# An antibody Fv against a Gemella peptidase M20 dimerisation domain

The binder covers a mostly helical surface on the peptidase M20 dimerisation domain-containing protein from Gemella. Its heavy chain lies over a largely nonpolar helix face and the adjoining loop, while its light chain meets a patch rich in charged side chains.

Target sequence: MHTYLVNIFGKGGHGAEPHEAIDTTVITGEFVRKTAKYKNIEIISVKSGAAFNVISGKAEINLKTDNLEQLKSILASLLIYYGEQTRFEIIDI

Starting Fv: VH: QVQLVQSGAEVKKPGASVKVSCKAFGYTSTFYFMHWVRQAPGQGLEWVGWIDIKKGYKNYAQKFQGRVTMTRDTSISTAYMELSRLRSDDTAVYYCARLPPRDPDLGIWGQGTMVTVSS VL: DIQMTQSPSSVSASVGDRVTIACRASESVRNKLNWYQQRPGKAPQLLIYAASSLHSGVPSRFSGSGSGTDFTLTINSLQPEDFATYYCQQHDYDQLTFGGGTKLEIK

Predicted complex (target, then binder):
């Protein structure tokens, strides 16, 4: 199994304007739910959110997996719900 | 009006490969998945996989891993599905489709491509 | 993979009847459940998405219900064009699966 850093980028914003933001905390929760059924994916840590009354624009997920292509397809399937402005990166660490 | 138009019927021998095309008309966005679904004569629908048109990510049904390749050429709005090492039980109509998860106004299917595998 | 079981596999009914078709998932798919109609010799067409939402242009005699593992398609007051095969399909997980189909035939 290899360790990866997954960065998910949304569109953050101040809590006063939440309708224009894409909250990565919400995206991260759904990612954890989708991956819970995969024995070959182990989530080590998650970080999303930056400050009180700020909608998070970035999430960082440390995980282990032996199937990078599967991880990419899960992320693509997840992000299509949130629009074209969302993206992800996967860094081998 | 959005339409998906597929390439014509194919007759192949066992061991050969087939490549089916699916051209999208009336839609210029690349932010979607193209799904491929097949139906053997008298049988139900079987999901083959999807390709992310914009980014090229792919997800294949486990049954087809190692035998199917999905590609696209966004410059001509066309997706492709290639199936290798054909057997007689690959005889089916192959559909391209835009299926939910998201855009319910698009639930659009191509007309289907009959692929017949016989000796 | 999530297995989708439809029942019955076929049903005979008359114009004007009410028909109910069941779909059961082996694990929860929440509301990520679609219904398709396939008339003989034609490509499938989207009928219902998100378990209960009618696709554009679908007559109101069609309805969907359920969530989690148990789903129902109901057709009130059958019309001649409703004699077709119906499929459920889940998309909550990356391996999409269809039910086996329910063929609705004229009695």

All structures and binding outcomes here are computational estimates, and none has been measured. Numbering is sequential along each chain. Binder residues are labelled heavy or light, and each mutant is compared with the baseline, the best design so far.

## CDR-L3 and the heavy-chain loops

With light p.Asp94Gly, the binder is predicted to hold the target more loosely. The CDR-L3 aspartate hydrogen-bonds to target Tyr38. The mutant cannot be placed reliably, but glycine removes that side chain and may loosen the loop.

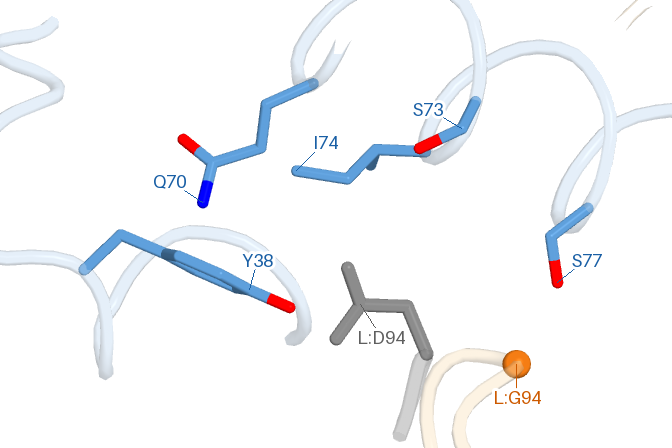
Light p.Asp94Gly overlaid on the earlier pose, with the old side chain gray, the new residue orange, and target Tyr38, Gln70, Ser73, Ile74 and Ser77 blue. Only one of the repeated predictions is pictured each time, with dashes for its possible hydrogen bonds; a bond that most other predictions lack is treated as absent in the text.

Assuming the binder acquires heavy p.Tyr32Val and p.Arg102Leu, the complex is expected to be less stable. The CDR-H1 tyrosine only grazes target Ile80, and the CDR-H3 arginine grazes target Ile80 and Tyr81. Such faint contacts do not explain the loss, and the mutant's pose is uncertain.

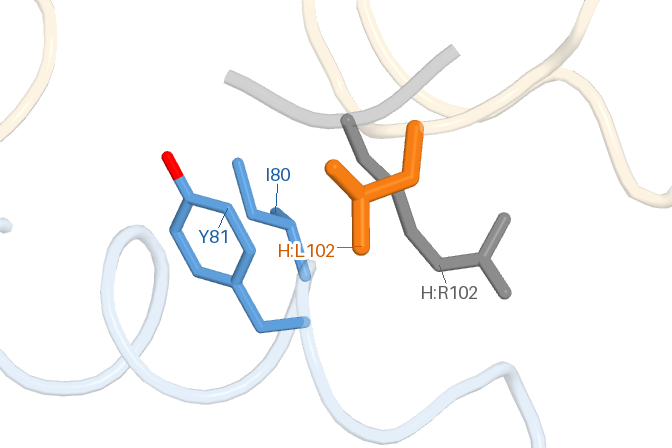
Heavy p.Arg102Leu beside target Ile80 and Tyr81.

Prediction places heavy p.Tyr57Arg far below the baseline. This CDR-H2 ring rests against target Lys72, Ala76 and Phe88. No dependable pose emerges for arginine, which plausibly sacrifices aromatic packing and brings positive charge near the lysine.

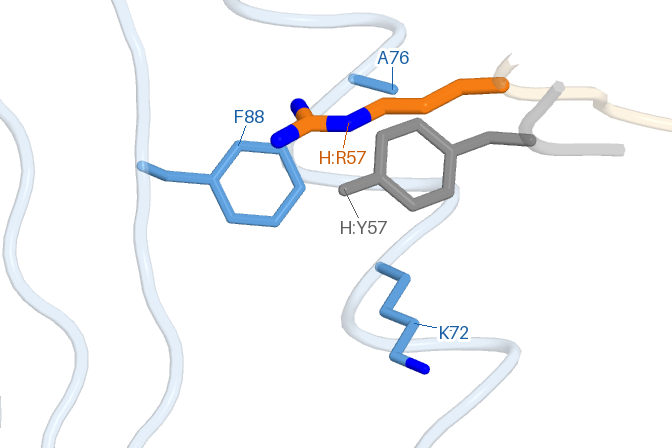
Heavy p.Tyr57Arg with target Lys72, Ala76 and Phe88.

## The light-chain edge

Once light p.Asn31Tyr and p.Lys32Asn are introduced, predicted binding is about as before, so the baseline stays. In CDR-L1, neither residue at position 31 keeps a steady contact, and position 32 gives up only a glancing touch on target Tyr81.

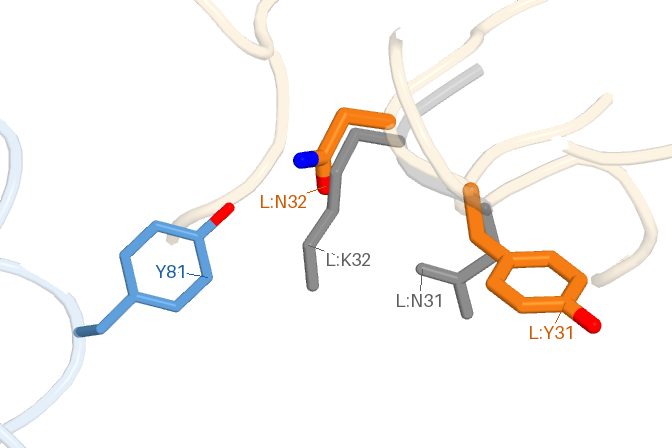
Light p.Asn31Tyr and p.Lys32Asn with target Tyr81.

With light p.Tyr93Phe, the modelled complex is about as stable as before. The hydrogen bond to target Lys37 disappears, but the ring still lies against that lysine, suggesting that the hydroxyl is dispensable. The baseline keeps tyrosine.

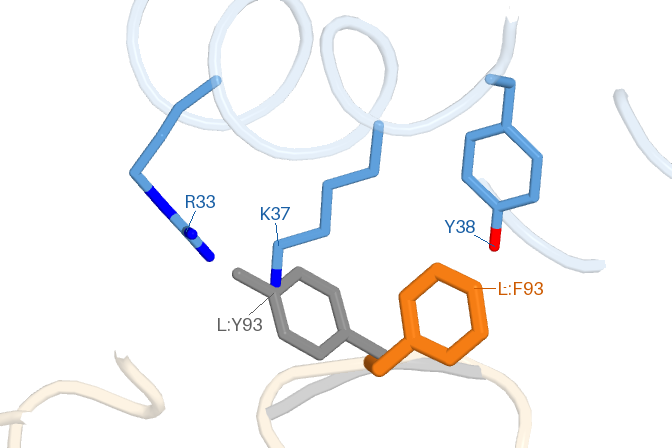
Light p.Tyr93Phe near target Arg33, Lys37 and Tyr38.

The computed ranking puts light p.Glu27Tyr with p.Asp92Ile far below the baseline. The glutamate forms a salt bridge with target Lys37. The aspartate pairs with target Arg33 and has a backbone hydrogen bond to target Lys34. The mutant has no trustworthy pose, and stripping both acids from a basic patch is a likely cause.

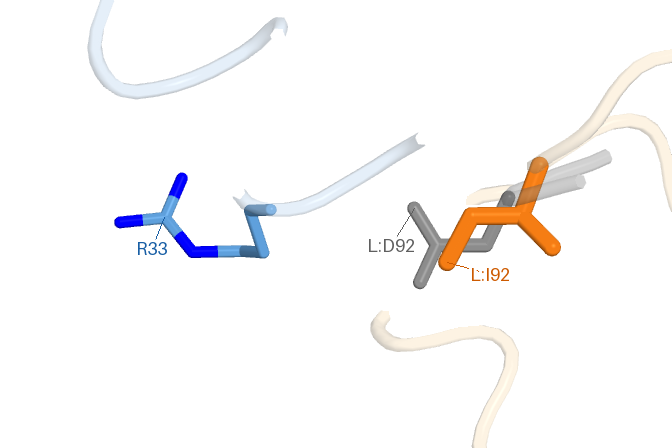
Light p.Asp92Ile beside target Arg33.

## Around the nonpolar helix face

Once heavy p.Pro101Val and light p.Asp94Ile are introduced, the binder is predicted to bind more tightly, and this mutant becomes the baseline. In CDR-H3, proline contacts target Tyr81, whereas valine also reaches target Ile80. Light Ile94 trades the hydrogen bond to target Tyr38 for packing against target Ser73 and Ile74, and heavy Lys58 gains a backbone hydrogen bond to that serine. Greater nonpolar burial may explain the gain, though neither substitution is isolated.

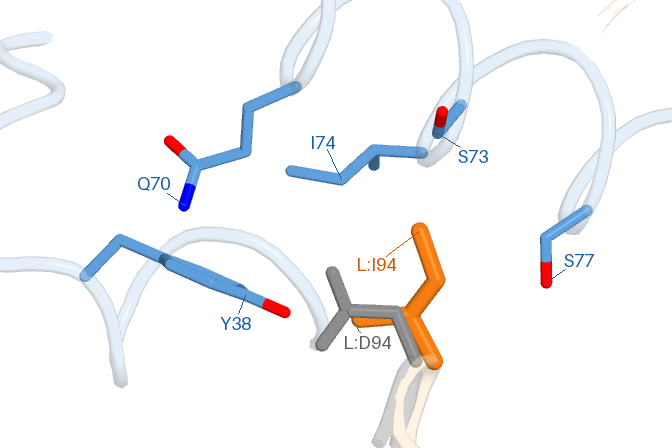
Light p.Asp94Ile among target Tyr38, Gln70, Ser73, Ile74 and Ser77.

Assuming the binder acquires heavy p.Tyr32Val alone, the complex is expected to be much less stable, and its geometry is uncertain. The tyrosine's marginal contact with target Ile80 cannot account for this. The ring may instead support the shape of CDR-H1.

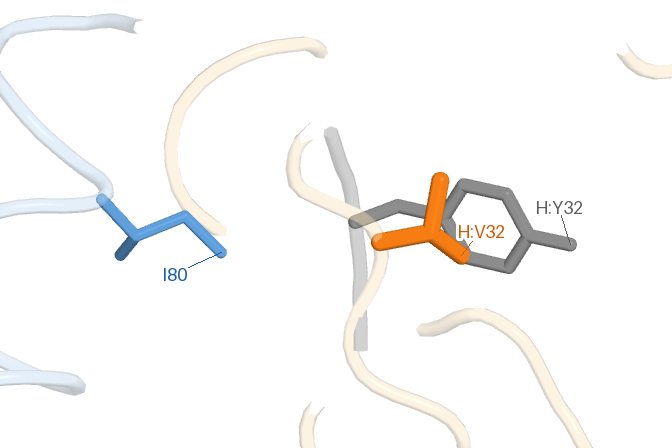
Heavy p.Tyr32Val near target Ile80.

Prediction places heavy p.Asp52Phe above the baseline, and it is carried forward. The CDR-H2 aspartate hardly reaches target Ala76, while phenylalanine settles against target Ala76 and Ile80. A ring probably suits this nonpolar surface better than a carboxylate, which is costly to remove from water. Elsewhere, heavy Phe31 gains target Leu79 and light Ile94 gains target Tyr38, while heavy Tyr57 leaves target Ala76 and light Glu27 loses its salt bridge.

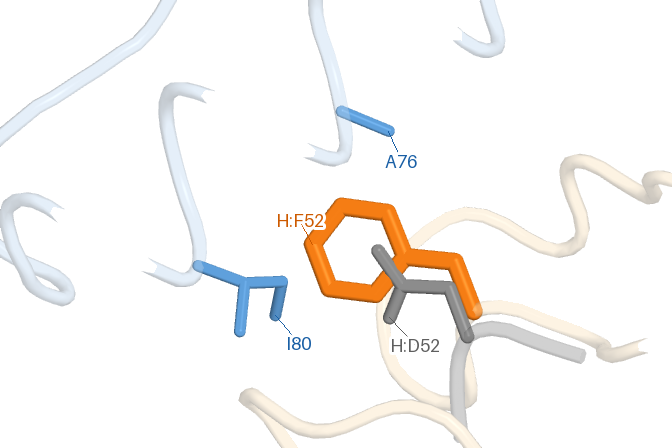
Heavy p.Asp52Phe with target Ala76 and Ile80.

With heavy p.Phe33Leu, predicted binding is about unchanged, and the baseline stands. The CDR-H1 ring spans target Ala76, Ser77 and Ile80. Leucine keeps only the isoleucine contact, which may be enough, even though heavy Asn59 also loses target Ser73.

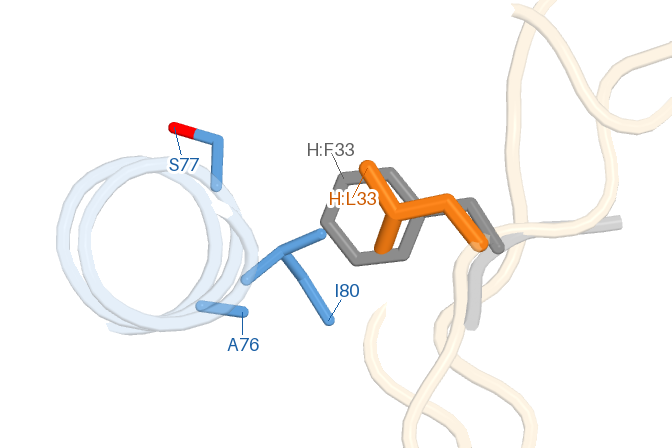
Heavy p.Phe33Leu beside target Ala76, Ser77 and Ile80.

If the binder takes on heavy p.Phe31Ile and p.Tyr57Leu, the modelled complex is far less stable. Heavy Phe31 covers target Leu79, Ile80, Gly83 and Glu84, and heavy Tyr57 meets target Lys72 and Phe88. Branched side chains may fit poorly where flat rings sit, but the pose is unreliable and the two effects cannot be separated.

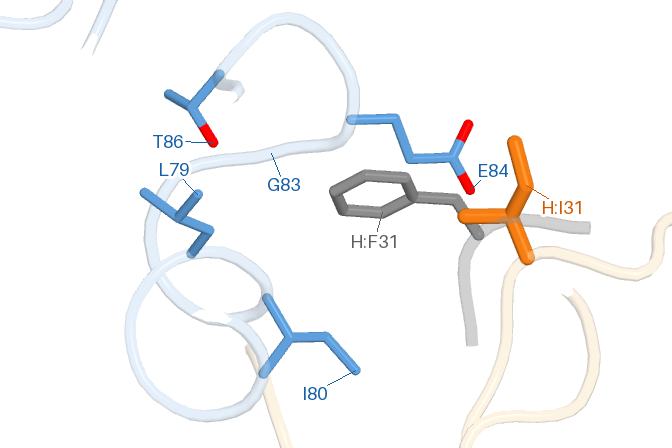
Heavy p.Phe31Ile with target Leu79, Ile80, Gly83, Glu84 and Thr86.

Heavy p.Tyr57Phe is computed to be roughly level with the baseline and is not kept. The ring loses target Lys72 but stays against target Phe88, while heavy Lys54 gains a salt bridge to target Glu84. Alongside the arginine result, this suggests that the ring matters more than its hydroxyl.

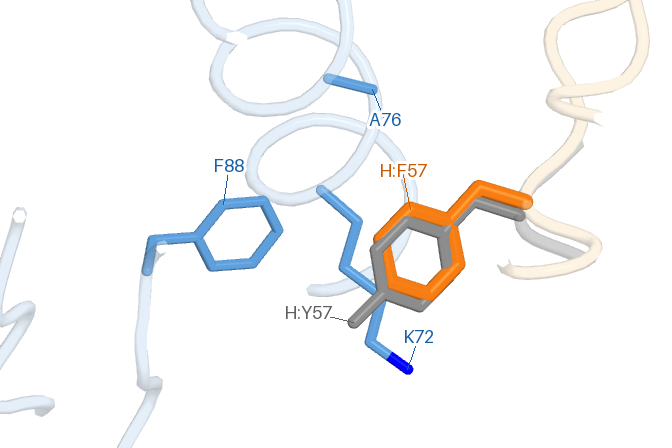
Heavy p.Tyr57Phe near target Lys72, Ala76 and Phe88.

Once heavy p.Phe31Asn and p.Trp50Thr are introduced, predicted binding is looser. Asparagine retains only target Ile80 from the phenylalanine's footprint, and threonine merely skims target Ser73, where the CDR-H2 tryptophan rests. Heavy Tyr57 and Asn59 find new contacts, but these apparently fail to make up for the smaller side chains.

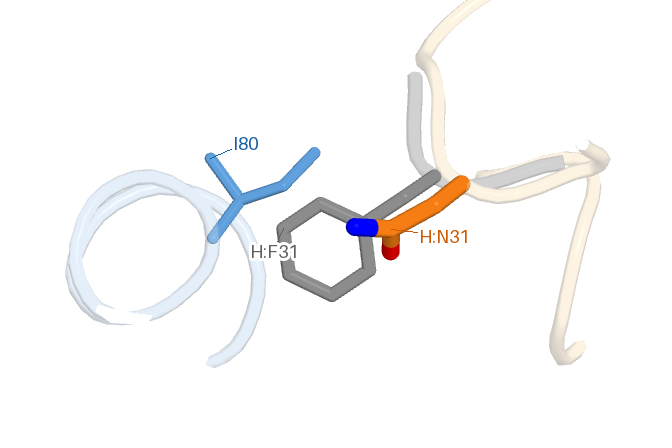
Heavy p.Phe31Asn by target Ile80, with the old binder overlaid on the new pose.

Assuming the binder acquires heavy p.Val101Pro and light p.Ile94Asp, the complex is expected to be less stable. Valine's packing against target Ile80 fades to a faint touch. Aspartate restores the hydrogen bond to target Tyr38 but gives up packing against target Tyr38 and Ile74. The valine and isoleucine pair thus remains favored with heavy Phe52 present.

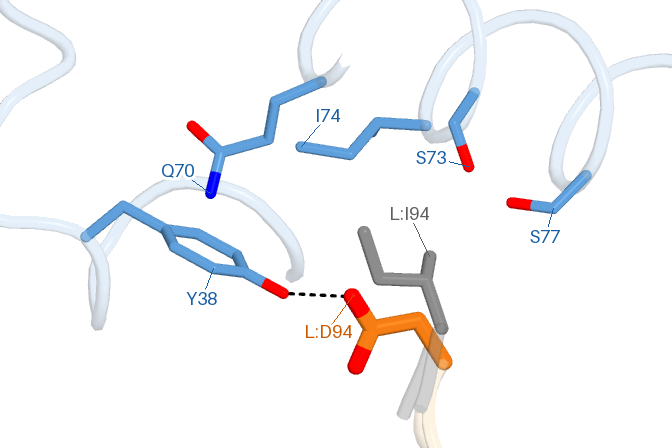
Light p.Ile94Asp among target Tyr38, Gln70, Ser73, Ile74 and Ser77.

## The loop rim and the charged patch

Prediction places heavy p.Phe31Tyr with light p.Arg30Phe about level with the baseline, which stays. Tyrosine loses target Leu79 but adds hydrogen bonds to target Thr86 and the backbone of target Gly83. Light Phe30 still leans on target Arg33, shedding both a salt bridge to target Glu30 and like-charge encounters with target Arg33 and Lys34. Gains and losses may cancel.

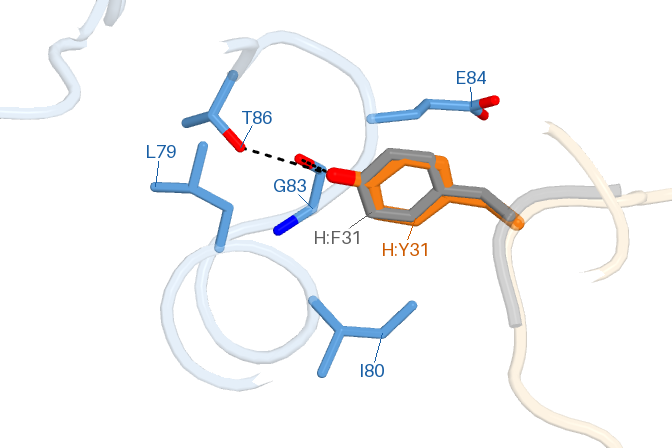
Heavy p.Phe31Tyr with target Leu79, Ile80, Gly83, Glu84 and Thr86.

With heavy p.Lys55Tyr and light p.Arg30Gly, predicted binding is tighter, and both enter the baseline. The CDR-H2 lysine has no lasting contact, whereas tyrosine brushes target Leu79 and Thr86. Glycine drops the arginine's contacts, attractive and repulsive alike. Heavy Phe52 now reaches target Leu79, and light Asp92 rests against target Lys37. Reduced repulsion or closer packing nearby could contribute, but neither substitution can be credited alone.

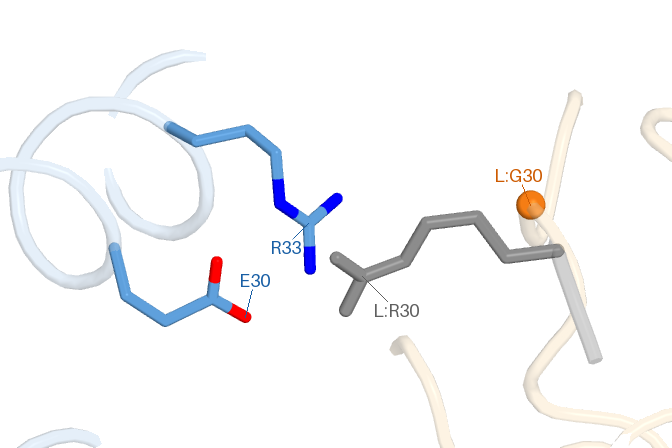
Light p.Arg30Gly near target Glu30 and Arg33.

If the binder takes on light p.Asp92Tyr and p.Tyr93Val, the modelled complex is far less stable. In the baseline, the aspartate forms salt bridges with target Arg33, Lys34 and Lys37, and the tyrosine lies along the last of these. The mutant finds no convincing pose, plausibly because charge pairing and ring packing are disrupted together.

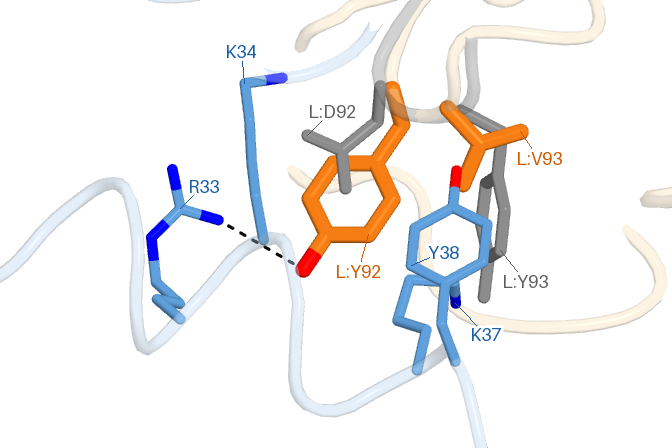
Light p.Asp92Tyr and p.Tyr93Val with target Arg33, Lys34, Lys37 and Tyr38.

The computed ranking puts light p.Asp92Thr far below the baseline. Threonine preserves the backbone hydrogen bond to target Lys34 but none of the salt bridges. Light Ser28 and Ile94 also lose backbone hydrogen bonds, and heavy Phe52 loses target Leu79. This single substitution points to the carboxylate as an anchor, despite its closeness to target Glu30.

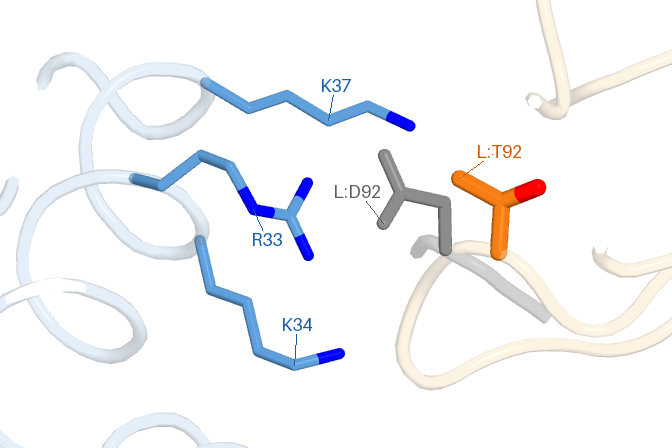
Light p.Asp92Thr beside target Arg33, Lys34 and Lys37.

## The whole interface

The best design carries heavy p.Asp52Phe, p.Lys55Tyr and p.Pro101Val with light p.Arg30Gly and p.Asp94Ile. It is predicted to bind far better than the start, and its interface is modelled with confidence.

Final Fv: VH: QVQLVQSGAEVKKPGASVKVSCKAFGYTSTFYFMHWVRQAPGQGLEWVGWIFIKYGYKNYAQKFQGRVTMTRDTSISTAYMELSRLRSDDTAVYYCARLPVRDPDLGIWGQGTMVTVSS VL: DIQMTQSPSSVSASVGDRVTIACRASESVGNKLNWYQQRPGKAPQLLIYAASSLHSGVPSRFSGSGSGTDFTLTINSLQPEDFATYYCQQHDYIQLTFGGGTKLEIK

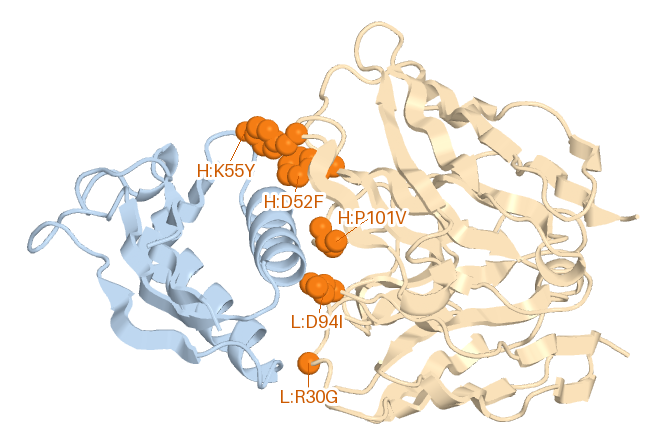
The final complex, with the target pale blue, the binder pale orange and side chains that differ from the start as orange spheres.

Over target Ala76, Leu79, Ile80 and Phe88, the predictions favor nonpolar cover: phenylalanine at heavy 52, tyrosine or phenylalanine at heavy 57, and probably a ring at heavy 31. Heavy 33 tolerates leucine, while heavy Tyr32 is best kept despite its slight contact. Heavy Val101 with light Ile94, and heavy Tyr55 with light Gly30, are favored as pairs.

Against target Arg33, Lys34 and Lys37, the predictions favor aspartate at light 92, with tyrosine or phenylalanine beside it at light 93. They disfavor neutralizing that aspartate, shrinking heavy 31 and 50 together, and placing arginine at heavy 57, valine at heavy 32 or glycine at light 94.